The target is small nuclear ribonucleoprotein E: MSSKVQRIMVQPITLIFRYLQQRSPVQIWLYEQLDTRIEGQIIGFDEFMNLVLDNAAEVNTKKGTRKEVGRILLKGDNITLIQSASGSMS

Our starting binder is a nanobody, numbered sequentially along its chain: EVQLVESGGGLVQPGGSLTLSCAASGFTFSSHIMAWYRQAPGKKRELVAYIFRDGSTLYMKSVKGRFTISRDNAKNSVYLQMNSLRAEDTAVYYCAAIVYSEPRLYWGQGTLVTVSS

This is the structural model for those sequences.
């Protein structure tokens, strides 16, 4: 089972709303951190794509390590891509 | 301290209407996103409607066209107008606020809406 990578240069509000509704875990790619992703559940967002993430973790995709960071605010201008983490799990 | 107080719940017949209100305090209301959630017995809490700071809105599919979320920043209040109510709309309805500076989500105590003939 392979991960499905979705590249979103413009992050439509309705997609973020769907993640919020579904309480789906998401994986978030950061502009300047190619080996680090943020995983978590979106519990709120604003018009500028600032996200409140719950149960968030920093994931190093090269080393396969994970660091739990709890509940965080993620500024929208640092986000390259948001994808469903459940594409490879329920 | 953040407080959200819902009111307006009650018993209503199918096809009827009801307006829920939520009075907010303890934060700068006009600068925050507000939402309504609901939880039916034995079910997970689900997002019903979302209202941004500029008044623009998003709705869950099953209520779009029947429910209207609105806000009154002068009264620190958010509302949910529910029309064409159905039995499946029976739930405890919760007002929610997203407080980014903490960050966290705050909930009210809920108000019960029962749609039954």
């Amino acid at each position: 089972m392979s991960s499905k990578v979705q590249r979103i240069m413009v992050q439509p509000i309705t997609l973020i709303f769907r993640y919020l509704q579904q309480r789906s875990p998401v994986q978030i790619w950061l502009y300047e951190q190619l080996d680090t992703r943020i995983e978590g559940q979106i519990i709120g967002f604003d018009e500028f794509m600032n996200l409140v993430l719950d149960n968030a973790a920093e994931v190093n995709t090269k080393k396969g390590t994970r660091k739990e960071v709890g509940r965080i605010l993620l500024k929208g201008d640092n986000i390259t891509l948001i994808q469903s983490a459940s594409g490879s799990m329920s | 301290e953040v407080q959200l107080v819902e009111s307006g719940g009650g018993l209503v017949q199918p096809g009827g209407s009801l307006t829920l209100s939520c009075a907010a305090s303890g934060f700068t209301f006009s600068s925050h996103i507000m939402a309504w959630y609901r939880q039916a017995p034995g079910k997970k809490r689900e997002l019903v409607a979302y209202i941004f700071r500029d008044g623009s809105t998003l709705y869950m599919k099953s209520v779009k066209g029947r429910f209207t979320i609105s806000r009154d920043n002068a009264k620190n209040s958010v509302y949910l107008q529910m029309n064409s109510l159905r039995a499946e709309d029976t739930a405890v309805y919760y007002c929610a606020a997203i407080v980014y500076s903490e960050p966290r989500l705050y909930w009210g105590q809920g108000t019960l809406v029962t749609v039954s003939s």

Nothing here has been measured experimentally; the structures and binding effects are all computational predictions.

Introducing R53->I into the binder is predicted to lower binding sharply. The arginine, in CDR2, forms salt bridges with the target's D46 and E47. Isoleucine has no charge to offer these acidic residues, which probably explains the loss, although the variant cannot be placed reliably on the target. The starting design remains the running best.

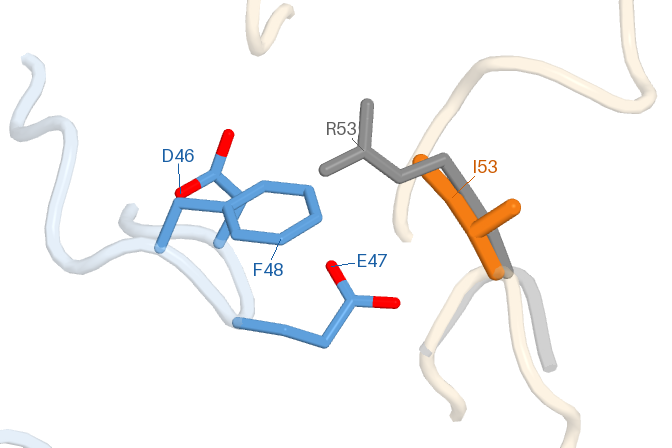
R53->I laid onto the earlier pose, with the old side chain gray, the new one orange, and target D46, E47 and F48 blue. The close-ups each come from a single predicted structure, whose polar contacts are dashed; the text follows the consensus of the predictions, so the two can differ.

The predicted effect of F52->R on binding, judged against the running best, is a large reduction. This CDR2 phenylalanine rests against target I13, F45, D46 and E47. Arginine might seem a good match for the acids, but no convincing complex emerges, suggesting that the ring's packing matters more than added charge.

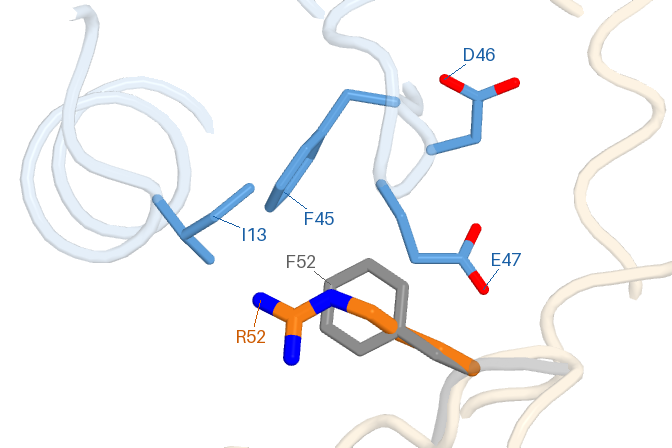
F52->R laid onto the earlier pose, beside target I13, F45, D46 and E47.

For Y50->N in the binder, the computed verdict is much worse binding. Also in CDR2, the tyrosine lies against target F17, L20 and F45, and hydrogen-bonds to the backbone of that F45. Asparagine can form hydrogen bonds too, but is probably too short and polar to cover this hydrophobic patch. Its own contacts remain uncertain.

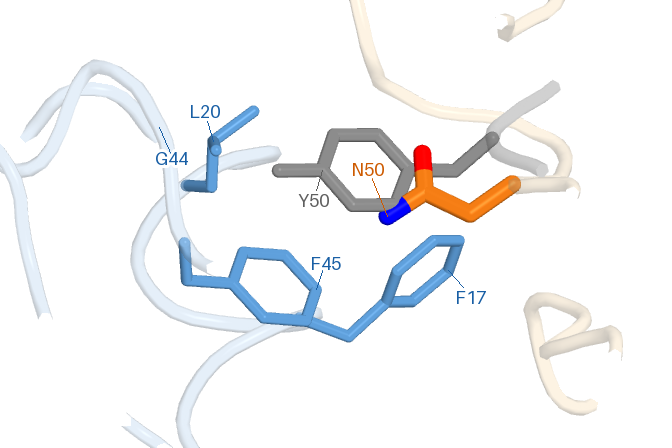
Y50->N, shown with target F17, L20, G44 and F45.

As far as predicted binding goes, R53->Y is highly detrimental. Tyrosine keeps a large side chain with a polar tip at this CDR2 position, yet gives no dependable binding geometry. Apparently size and a hydroxyl cannot stand in for the salt bridges to target D46 and E47.

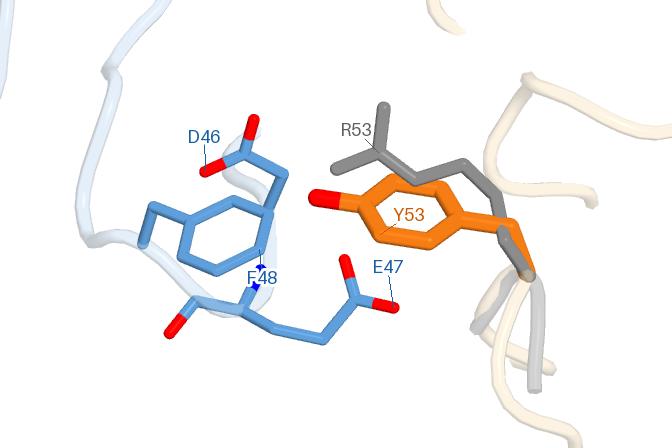
R53->Y superimposed on the earlier pose, near target D46, E47 and F48.

According to the prediction, R53->P makes the binder far worse at holding the target. Proline removes the same salt bridges and may also distort CDR2, though the model is too uncertain to show that. These very different replacements all give up the positive charge, so that is the simplest common explanation.

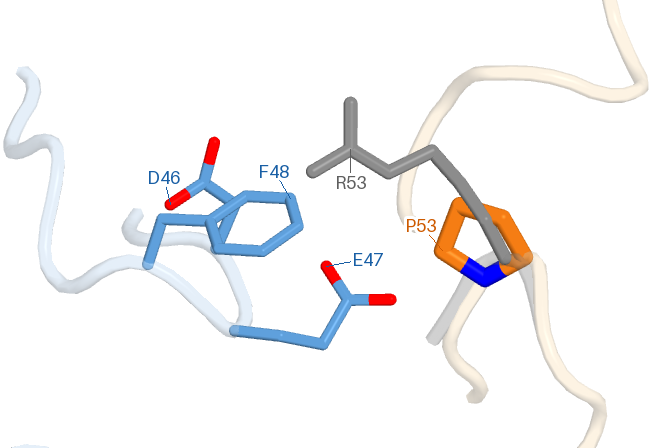
R53->P superimposed on the earlier pose, near target D46, E47 and F48.

Computationally, the binder carrying L58->F compares very unfavorably with the running best. The CDR2 leucine sits against F17, on a target helix. We might imagine the aromatic rings stacking, but the variant finds no clear way to sit on the target. Perhaps the larger, stiffer side chain does not fit.

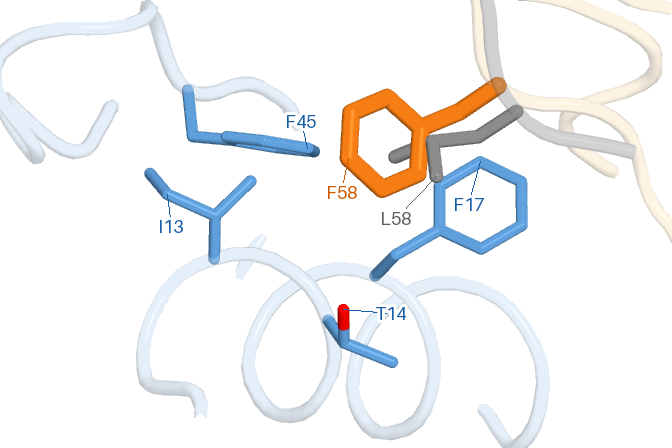
L58->F, shown with target I13, T14, F17 and F45.

Introducing P103->A is expected to lower binding. We are now in CDR3, where the proline nestles against target V52, I72 and L73, all hydrophobic strand residues. Alanine offers less surface and frees the loop's backbone. Either could matter, and without a trustworthy structure for the variant we cannot separate them.

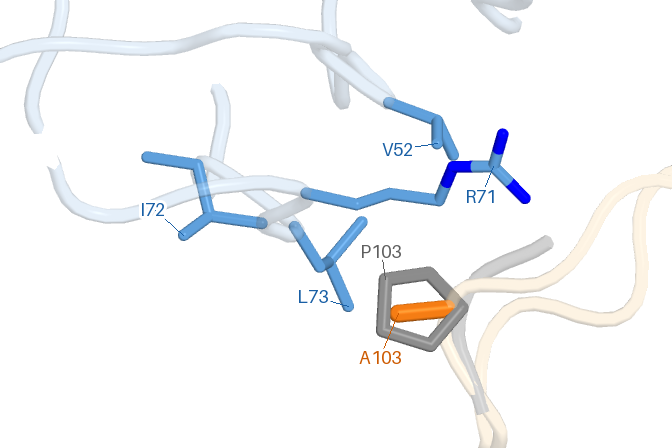
P103->A, shown with target V52, R71, I72 and L73.

Judged against the running best, the computed effect of I98->K is a steep reduction in binding. This CDR3 isoleucine covers target G44, where the lack of a side chain allows a close approach to the strand. The lysine's placement is unresolved, but burying a charge there would plausibly be costly.

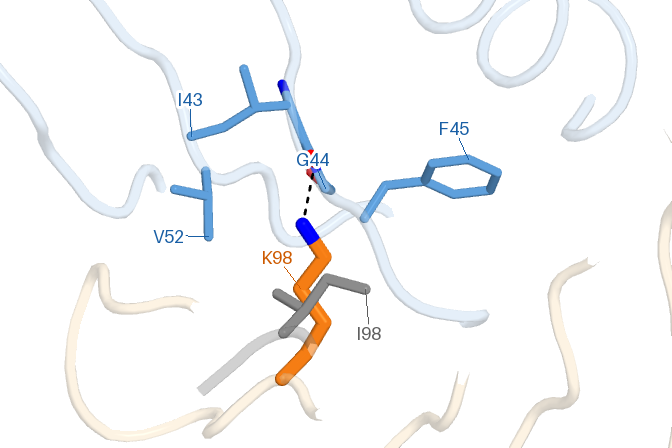
I98->K, shown with target I43, G44, F45 and V52.

The verdict on F52->V is that predicted binding worsens greatly. Valine keeps this CDR2 position hydrophobic, but probably cannot span target I13, F45, D46 and E47 as the ring does, and the modelled complex is unreliable. Being nonpolar does not seem to be enough here.

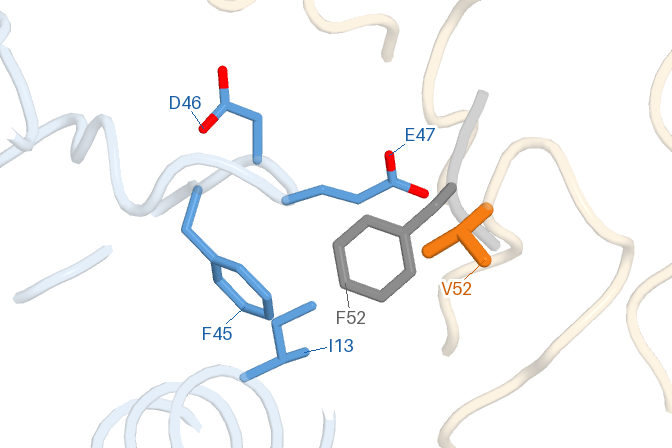
F52->V, shown with target I13, F45, D46 and E47.

For modelled binding to the target, D54->S is beneficial. The CDR2 aspartate holds a negative charge close to target E47, whereas the neutral serine only grazes that residue. Relief of repulsion is the likely reason, and the gain comes even though binder R53 and Y100 lose packing against target D46, and binder R104 against target R71. We carry S54 forward in the new running best.

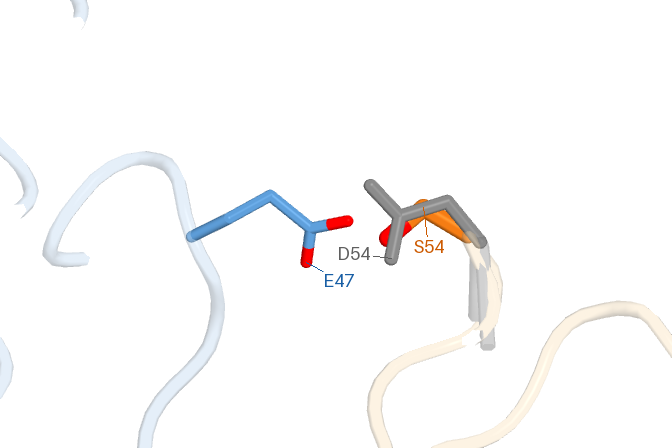
D54->S, shown with target E47.

The prediction is that Y59->E makes the binder worse at holding the target. Both side chains at this CDR2 position merely brush target F17, and binder Y100 even regains its packing against target D46. The contacts do not explain this loss, and we keep the tyrosine.

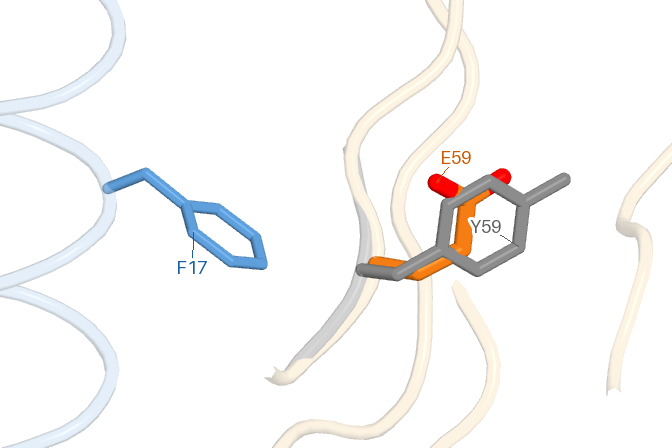
Y59->E, shown with target F17.

In the calculation, the variant carrying L58->I binds less well than the running best. Leucine here now touches target I13 and F17, and so does isoleucine, while binder Y100 again picks up target D46. With the same partners at position 58, the cause may be shape, since isoleucine branches closer to the backbone. Leucine stays.

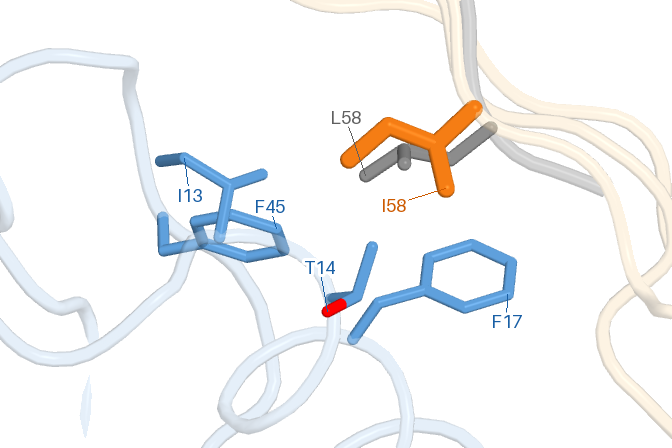
L58->I, shown with target I13, T14, F17 and F45.

Introducing Y50->L is predicted to weaken binding severely. Leucine could in principle suit target F17, L20 and F45, but it lacks the broad ring and the hydroxyl that reaches the target backbone, and no well-defined complex results. Taken with the asparagine variant, this suggests that the site needs tyrosine's combination of reach, packing and hydrogen bonding.

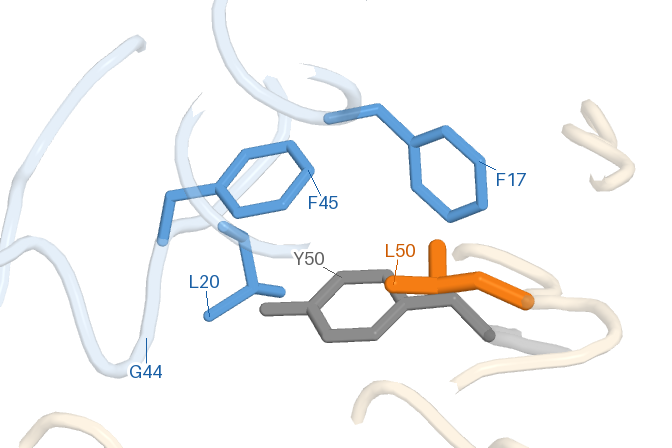
Y50->L, shown with target F17, L20, G44 and F45.

The effect of S54->Y on computed binding, judged against the running best, is neutral. Like serine, tyrosine makes only glancing contact with target E47; elsewhere, binder R104 recovers packing against target R71. The tie fits the idea that losing the negative charge matters more here than size. We stay with serine.

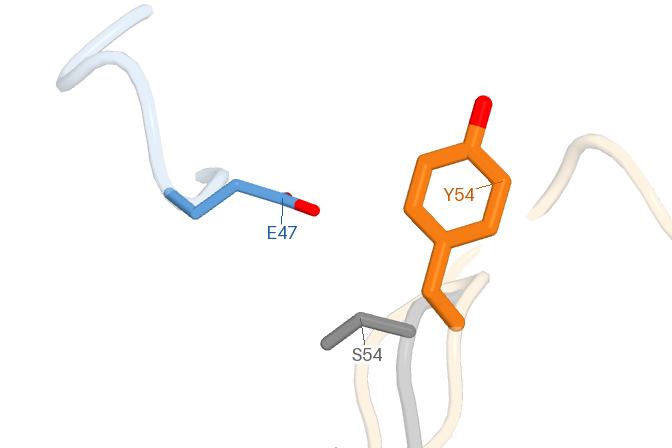
S54->Y, shown with target E47.

For Y100->I, the predicted verdict is improved binding. In the starting design this CDR3 tyrosine hydrogen-bonds to the backbone of target F45 and D46, but in the running best it is modelled against target L73. Isoleucine instead settles against target F45, so a compact hydrophobic side chain may fit this strand surface better. I100 joins S54 in the running best.

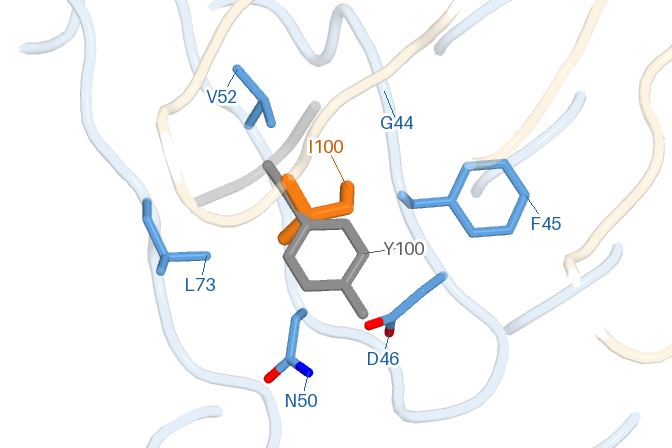
Y100->I, shown with target G44, F45, D46, N50, V52 and L73.

As far as predicted binding goes, S54->Y on this new background is neutral. The serine now hydrogen-bonds to target E47, while tyrosine hardly reaches it. Giving up that bond has no clear cost, perhaps because water can satisfy the glutamate equally well. Serine is retained.

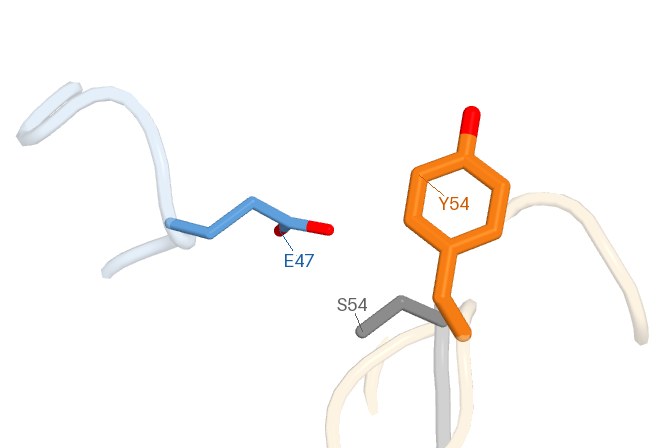
S54->Y in the binder carrying I100, shown with target E47.

According to the prediction, I33->P makes the binder better at holding the target. At this CDR1 position, both residues lean on target D46. The new contacts appear elsewhere: binder F52 meets target I13, binder I98 meets target G44, and binder S54 gains a backbone hydrogen bond with target E47. Proline may help seat the neighboring loops, and we add it to the running best.

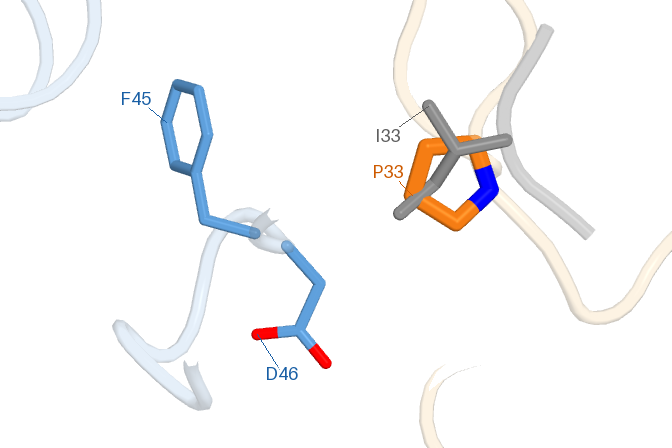
I33->P, shown with target F45 and D46.

Computationally, F52->R in this updated binder compares unfavorably with the running best. Arginine keeps contact with target I13, F45 and E47 but loses the ring's packing against target D46. Binder R53 and S54 make new contacts with target E47, apparently without compensating. The drop is smaller than on the starting design, but phenylalanine is still preferred.

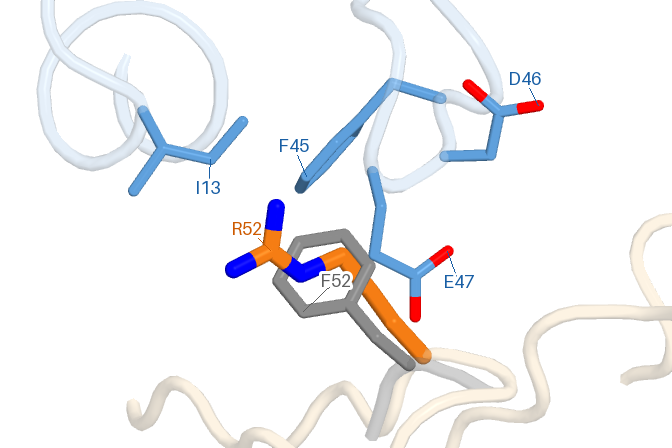
F52->R, shown with target I13, F45, D46 and E47.

Introducing R104->K is expected to leave binding about the same. Both side chains at this CDR3 position only skim target R71, and both are positive, so the target probably sees little difference. We keep the arginine.

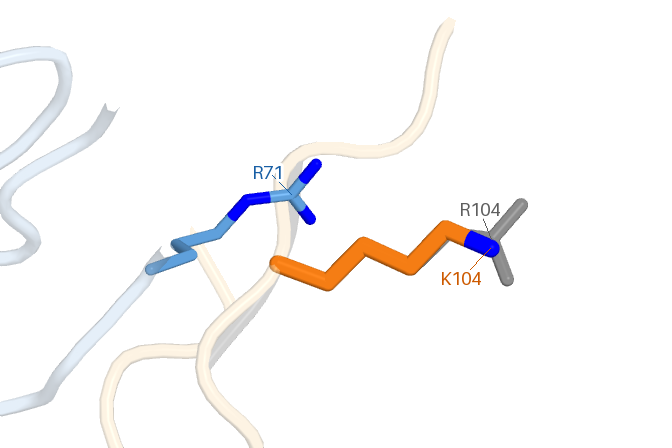
R104->K, shown with target R71.

The best design overall combines I33->P, D54->S and Y100->I. It is predicted to bind far better than the start, with a confidently modelled interface, and its sequence is: EVQLVESGGGLVQPGGSLTLSCAASGFTFSSHPMAWYRQAPGKKRELVAYIFRSGSTLYMKSVKGRFTISRDNAKNSVYLQMNSLRAEDTAVYYCAAIVISEPRLYWGQGTLVTVSS

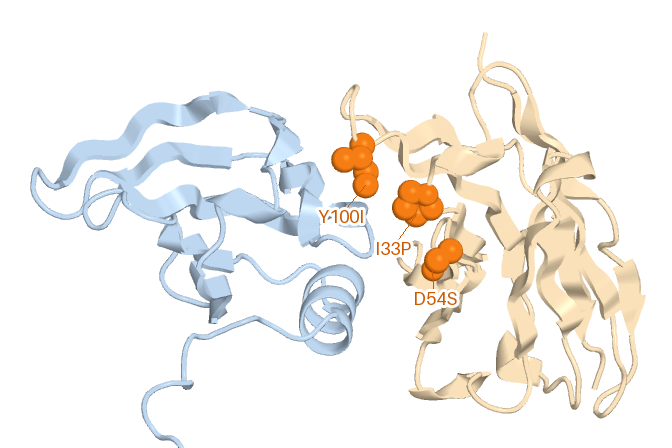
The whole final complex, with the target pale blue, the binder pale orange, and side chains that differ from the start as orange spheres.

So what does this target want from a binder? The predictions favor closely fitted hydrophobic coverage of its helix and the nearby strand. Binder Y50 covers target F17, L20 and F45 while hydrogen-bonding to the backbone, binder F52 stretches from target I13 to E47, and binder L58 rests on target F17. From the framework, L47 adds helix packing and R45 makes a backbone hydrogen bond with target R23, although neither is varied here.

Along the target's strands, the predictions favor compact nonpolar side chains in CDR3: I98 over target G44, I100 against target F45, D46 and V52, and P103 against target V52 and R71 through L73. Binder L105, also unvaried, covers target I43. In CDR1, proline is preferred to isoleucine at 33.

Near the target's acidic D46 and E47, they favor an uncharged residue at binder position 54, where serine and tyrosine do about equally well. Arginine is preferred at 53, with the caution that this evidence comes from the starting design, and its salt bridges are not seen in the final model.

What the predictions advise against in the binder is an acid at 54 or 59, lysine at 98, alanine at 103, reshaping the leucine at 58, and giving up the aromatic ring at 50 or 52.